# Mutations in a minibinder against a MarR family protein

The target is a MarR family protein from Actinomycetes.

Target sequence: MTDLRSETLEALRRYAVRYQESSHHFATWMRLPTTDGVALGEILWAENAGDPLSAARLRLRIGLTSGATNALVNRLEERGLVRRSRESTDRRIVSLRVTETARRQSSGFLGSRAEELDAALADYDSATLTTIRDFLDRFAGILPIGESA

Starting binder sequence: SSFKEQAESFLDYRFSKLASYVKDDIKFGQPPEEIVDQINKFGKQTIFFVLLFFKYFNNDDDDDDEEEIQSLLDEFKQKLSSLKDSVLAASQ

Predicted structure:
Amino acid sequence: MTDLRSETLEALRRYAVRYQESSHHFATWMRLPTTDGVALGEILWAENAGDPLSAARLRLRIGLTSGATNALVNRLEERGLVRRSRESTDRRIVSLRVTETARRQSSGFLGSRAEELDAALADYDSATLTTIRDFLDRFAGILPIGESA
Amino acid sequence: SSFKEQAESFLDYRFSKLASYVKDDIKFGQPPEEIVDQINKFGKQTIFFVLLFFKYFNNDDDDDDEEEIQSLLDEFKQKLSSLKDSVLAASQ
Repeated sequence: MTDLRSETLEALRRYAVRYQESSHHFATWMRLPTTDGVALGEILWAENAGDPLSAARLRLRIGLTSGATNALVNRLEERGLVRRSRESTDRRIVSLRVTETARRQSSGFLGSRAEELDAALADYDSATLTTIRDFLDRFAGILPIGESA
Repeated sequence: SSFKEQAESFLDYRFSKLASYVKDDIKFGQPPEEIVDQINKFGKQTIFFVLLFFKYFNNDDDDDDEEEIQSLLDEFKQKLSSLKDSVLAASQ
């Protein structure tokens, strides 16, 4: 049996792999290619959190060039899933929002798993959740987004 | 199972998933250059996980293990290259 550090790294790997598989499942659920589905999920999540993404912030989240991100957003707009909105006096700031169609089509993706997630989170106190968040944030920062030696 | 067997199993699993995603992405009309970029990113992440695990699980000492892991990674990279070639050929 490996030590606890090894077990923790294995658990992290399993979660990361499962998360990627679930992101693909969401894309299929929405009848989108993987990248477009991942982007839609990021836009939906950010809007639900009250902090809608700009195209620039989406680019950073999904790791594409400006041109590729713009083309992707155009595809989502053409499908009626995303809308560009200028909500600031600074006309350069364009927020991305999901449409009613996207909310309806994405509805139920988690199904009863939303309740399971809530129950699982409720099992942990604030100190434990803070430690977990900080750990995940730190390890997310280690992942290679470009070339790694 | 041995660390080498686990790495091989993980690489095989990850390639199988990538191939399935590429098939779906072609079906849904994702531009070929974007699919190639995703193959590259997916491949780098997979290699990173194998190397990270090698660092933390193999504290020794056995140069043959390093050579075997590198051989598995080279084979995986060749499979990625072939997949990218097939995506680009299909777009011609």

All structures and effects on binding described here come from computational prediction, not from measurement.

## F to W at position 49

Changing F to W at position 49, in the binder's second helix, gives a predicted gain. F49 lies against target R13, whereas W49 also reaches target L12, so the larger ring probably covers more of this helix's nonpolar surface. Elsewhere, binder D25 now meets target P33, and binder F42 meets target Q20. This variant becomes the parent sequence.

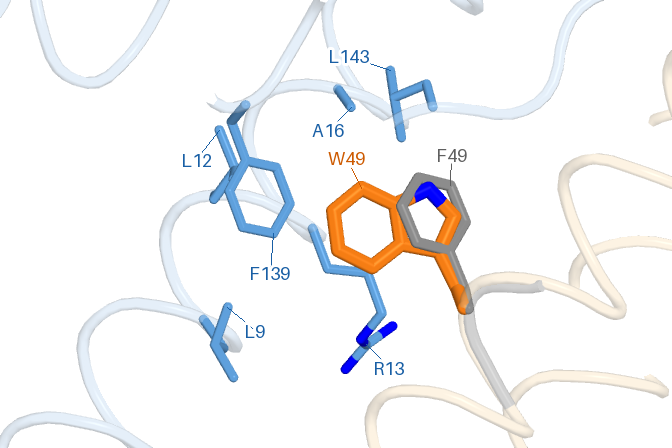
F to W at position 49, with the old side chain in gray, the new one in orange and target residues including L12, R13 and A16 in blue. Each close-up shows one of several predicted models, with close polar atoms joined by dashes; the discussion ignores those that don't recur across predictions.

## Y to F at position 13, D to N at 25, Q to E at 30

Together these mutations cause a large predicted loss. In the parent sequence, first-helix residues Y13 and D25 hydrogen-bond to target E21 and T34, respectively, and loop residue Q30 to target T35. The variant cannot be placed reliably on the target. It removes a hydroxyl, neutralizes one carboxylate and introduces another, and any of these could disturb the polar pairings.

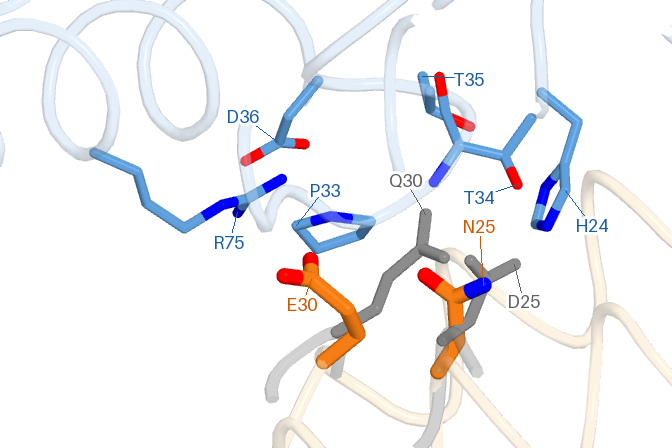
D to N at position 25 and Q to E at 30, overlaid on the parent's pose near target P33, T34 and T35.

## D to E at position 25, F to A at 57

The predicted effect of this pair is negative. The longer E25 still hydrogen-bonds to the backbone of target T34 but gives up the side-chain bond that D25 makes. In the second helix, A57 loses the contact of F57 with target S6. Binder Q30 also loses its bond to target T35, while binder Q38 gains one. Either mutation could be responsible.

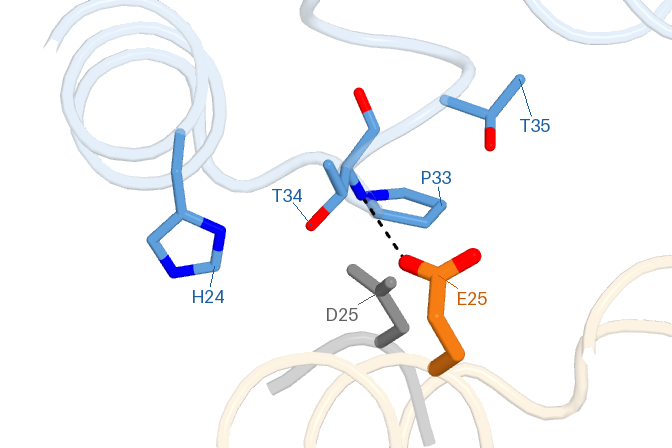
D to E at position 25, beside target P33, T34 and T35.

## R to V at position 14, D to N at 25, F to Y at 28

A large predicted loss follows these first-helix mutations, and no dependable complex emerges. Valine cannot reproduce the hydrogen bond from R14 to target Q20, and N25 removes the charge facing target T34. Y28 adds a hydroxyl to a ring that rests on target R31, L32 and P33. Their separate effects are unknown.

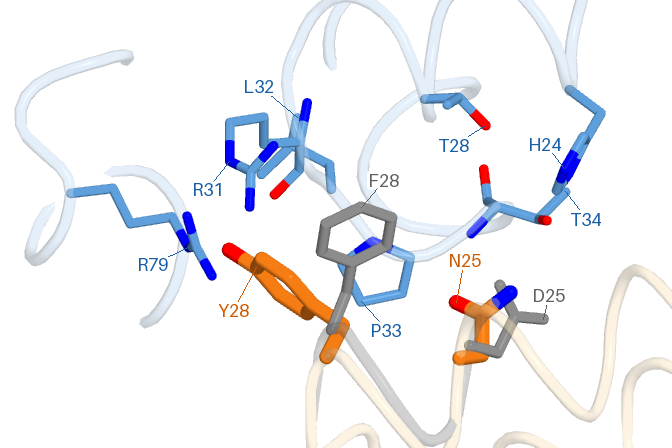
F to Y at position 28 and D to N at 25, overlaid on the parent's pose near target R31, L32, P33 and T34.

## F to D at position 28, Q to V at 30, Y to N at 56

This combination produces a large predicted loss, leaving the binder's position uncertain. Small polar residues replace the rings of F28, which covers target R31 to P33, and Y56, which lies on target L9. V30 cannot make the side-chain bond of Q30 to target T35. Lost nonpolar contact and lost hydrogen bonding may both contribute.

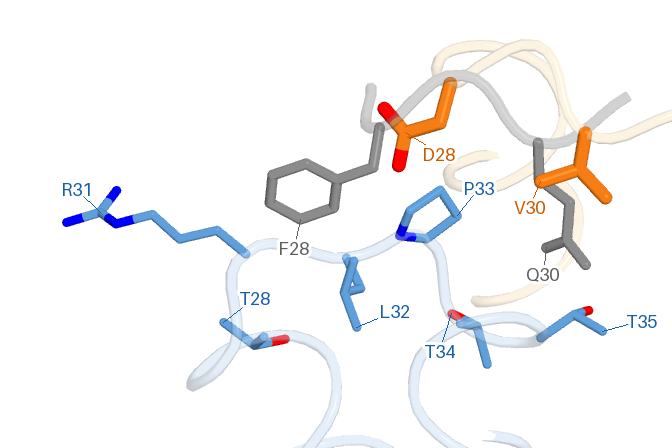
F to D at position 28 and Q to V at 30, with target R31, L32, P33 and T35.

## F to L at position 28, D to H at 37

The two mutations yield a predicted gain. L28 keeps only target P33 among the partners of F28. In the second helix, D37 has no consistent partner, but H37 hydrogen-bonds to the backbone of target I62 and G63 and lies against G63 and L64. An imidazole suits such a loop because it offers both hydrogen bonding and a flat face.

Binder P31 and E34 also pick up contacts with target R75 and L64, respectively, while binder D24 releases target H24. H37 is a plausible source of the gain, although it is not tested alone. Both mutations enter the parent sequence.

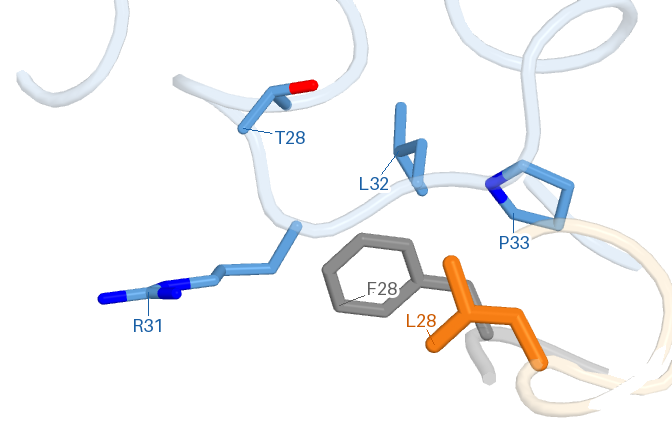
F to L at position 28, next to target R31, L32 and P33.

## Q to M at position 30, K to E at 41, W to E at 49

Here the predicted effect is strongly negative. M30 touches target P33 and T35 without the hydrogen bond of Q30. In the second helix, K41 only grazes the target, and E41 has no lasting contact. E49 keeps target R13 but loses L12 and A16, which W49 covers. A carboxylate probably suits that nonpolar patch poorly, even with an arginine nearby.

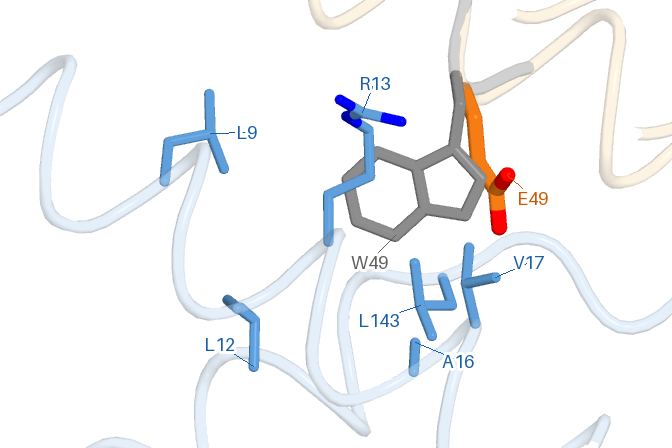
W to E at position 49, with target L12, R13 and A16.

## Q to I at position 30, K to E at 44, Y to F at 56

The result is a large predicted loss. I30 retains target P33 but lacks the bond to T35. Second-helix K44 rests on target P144, whereas E44 only brushes G146. F56 preserves the contact of Y56 with target L9, so the contact changes point more toward positions 30 and 44. Binder D25 also loses its close fit against target P33 and T34.

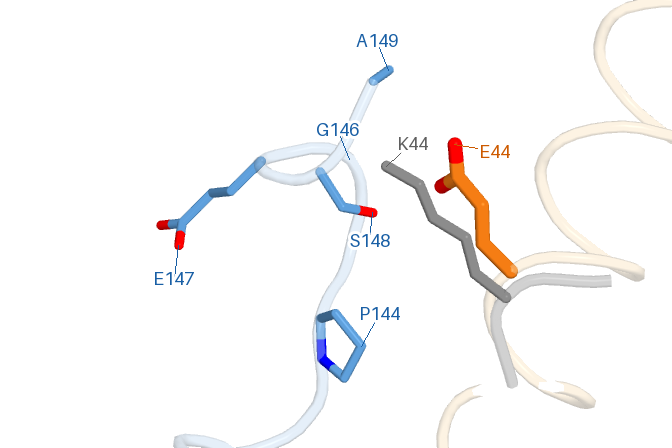
K to E at position 44, near target P144 and G146.

## Y to T at position 21, E to M at 34

These mutations lead to a predicted loss. In the first helix, Y21 contacts target H24, while T21 meets target T34 instead. Second-helix E34 forms a salt bridge with target R75 and touches L64, despite lying near the like-charged D36. M34 trades these for contacts with target T35 and L72. The salt bridge may be worth more than the new packing, but the missing tyrosine could also explain the loss.

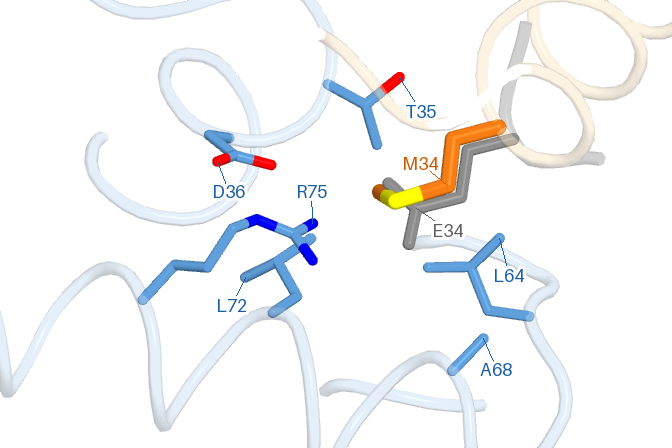
E to M at position 34, with target T35, D36, L64, L72 and R75.

## D to L at position 25, N to Y at 40, K to S at 41

The predicted effect is sharply negative, and the variant finds no well-defined binding position. In the parent sequence, N40 and K41 in the second helix make little or no target contact. Leucine cannot accept the hydrogen bonds that D25 takes from target T34, making position 25 the likeliest cause, though not an isolated one.

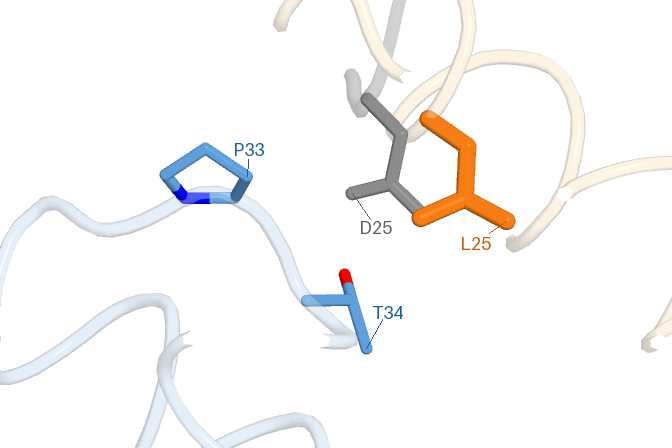
D to L at position 25, beside target P33 and T34.

## L to T at position 28, E to R at 34, F to N at 57

A large predicted loss accompanies this set. T28 keeps only a marginal contact with target P33, on which L28 rests. R34 loses the salt bridge to target R75, and its positive charge may be repelled there. N57 replaces the packing of F57 against target S6 with a hydrogen bond, which does not rescue the variant.

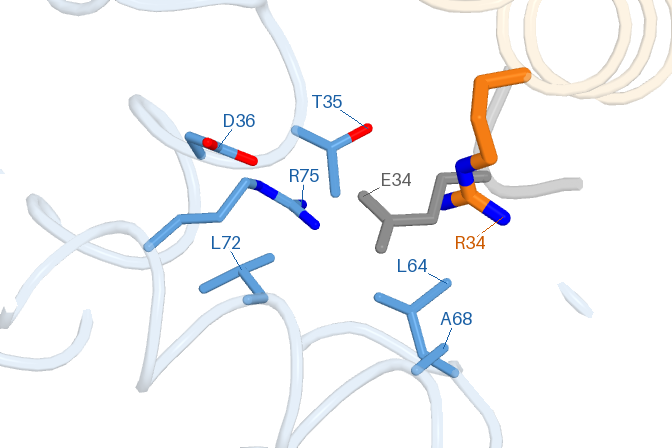
E to R at position 34, with target T35, D36, L64 and R75.

## D to S at position 25

On its own, this mutation causes a large predicted loss. D25 fits against target P33 and T34 and hydrogen-bonds to the backbone and side chain of T34. With S25, no reliable complex is obtained. Serine is polar but shorter and uncharged, suggesting that the site depends on the reach and charge of aspartate. This could also account for the losses in earlier variants that replace D25.

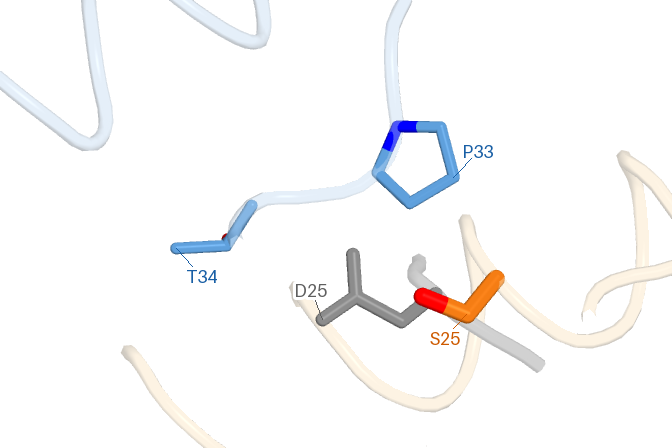
D to S at position 25, beside target P33 and T34.

## Q to K at position 6, I to T at 35, F to L at 53

This variant shows a predicted gain. Binder positions 6 and 35, in the first and second helices, have no consistent target contact before or after. Second-helix L53 keeps the contacts of F53 with target L9 and R13, while target E10 passes to binder F57. Binder Q30 gains hydrogen bonds to the backbone of target T34 and T35, but binder H37 and Q45 lose theirs to target G63 and Q20, respectively.

The smaller leucine may let the binder settle differently, though the contacts do not single out a cause. All three mutations are carried into the parent sequence.

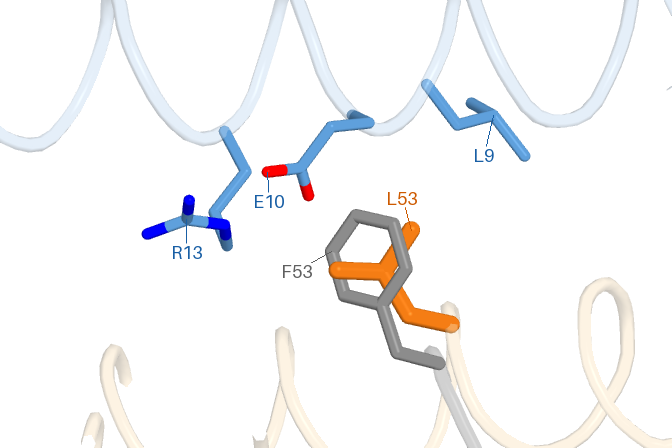
F to L at position 53, with target L9, E10 and R13.

## Q to Y at position 38

The predicted effect of this second-helix mutation is neutral. Y38 keeps the contact of Q38 with target T34 and adds a hydrogen bond to target Q20, as does binder Y21. Meanwhile, binder F57 loses target E10. The site appears to tolerate a ring without benefiting from it, and the parent sequence keeps Q38.

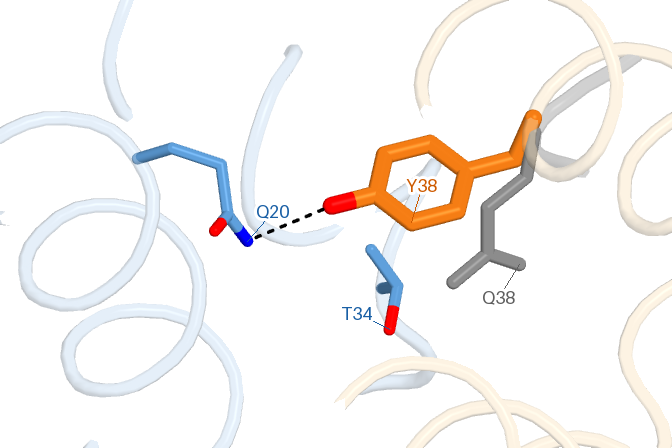
Q to Y at position 38, with target Q20 and T34.

## D to E at position 25, F to Y at 48, L to V at 53

These mutations bring a large predicted loss, with no trustworthy placement of the binder. E25 lengthens the side chain facing target T34. Y48 adds a hydroxyl where second-helix F48 meets the nonpolar target L143 and P144, and V53 shortens the side chain lying on target L9 and R13. An earlier variant with E25 keeps a defined complex, so that mutation may not be the whole explanation.

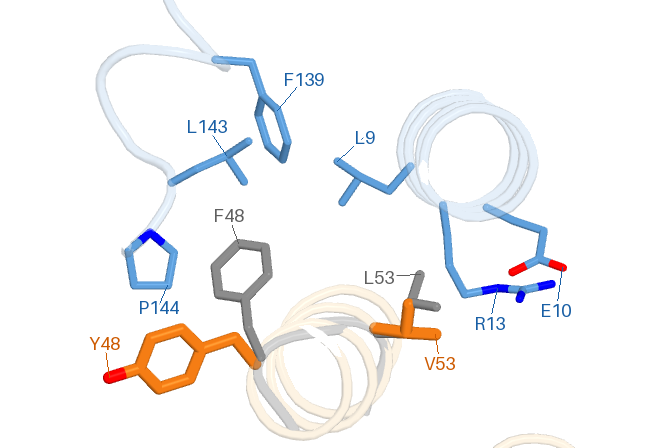
F to Y at position 48 and L to V at 53, overlaid on the parent's pose near target L9, R13, L143 and P144.

## The best design and what the target favors

The best design carries Q to K at position 6, F to L at 28, I to T at 35, D to H at 37, F to W at 49 and F to L at 53. It shows a large predicted gain over the starting binder, and its interface is modelled with confidence.

Final binder sequence: SSFKEKAESFLDYRFSKLASYVKDDIKLGQPPEETVHQINKFGKQTIFWVLLLFKYFNNDDDDDDEEEIQSLLDEFKQKLSSLKDSVLAASQ

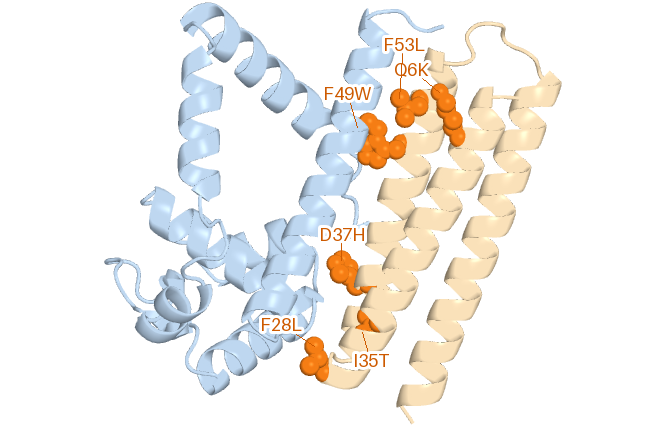
The whole final complex, with the target in pale blue, the binder in pale orange and side chains that differ from the start as orange spheres.

The predictions favor a precise polar fit around target P33 to T35. Binder D25 is the clearest requirement: every variant replacing it shows a predicted loss, including serine alone. With evidence only from combined mutations, the predictions also favor Q30 against target T35, an acid at binder position 34 facing target R75, leucine at 28 on target P33, and histidine at 37 beside target I62 to L64.

Along the target's first helix, they favor hydrophobic side chains. Binder W49 covers target L12, R13 and A16, also reaches F139, and is the only mutation with a predicted gain on its own. Binder L53, Y56 and F57 extend this surface, and F48 lies on target L143 and P144. Binder Y13 and R14 supply hydrogen bonds to target E21 and Q20.

Above all, the predictions argue for leaving D25 intact. More tentatively, they disfavor nonpolar replacements for Q30, loss of the acid at 34, and acidic or small polar residues in place of the binder's hydrophobic contacts.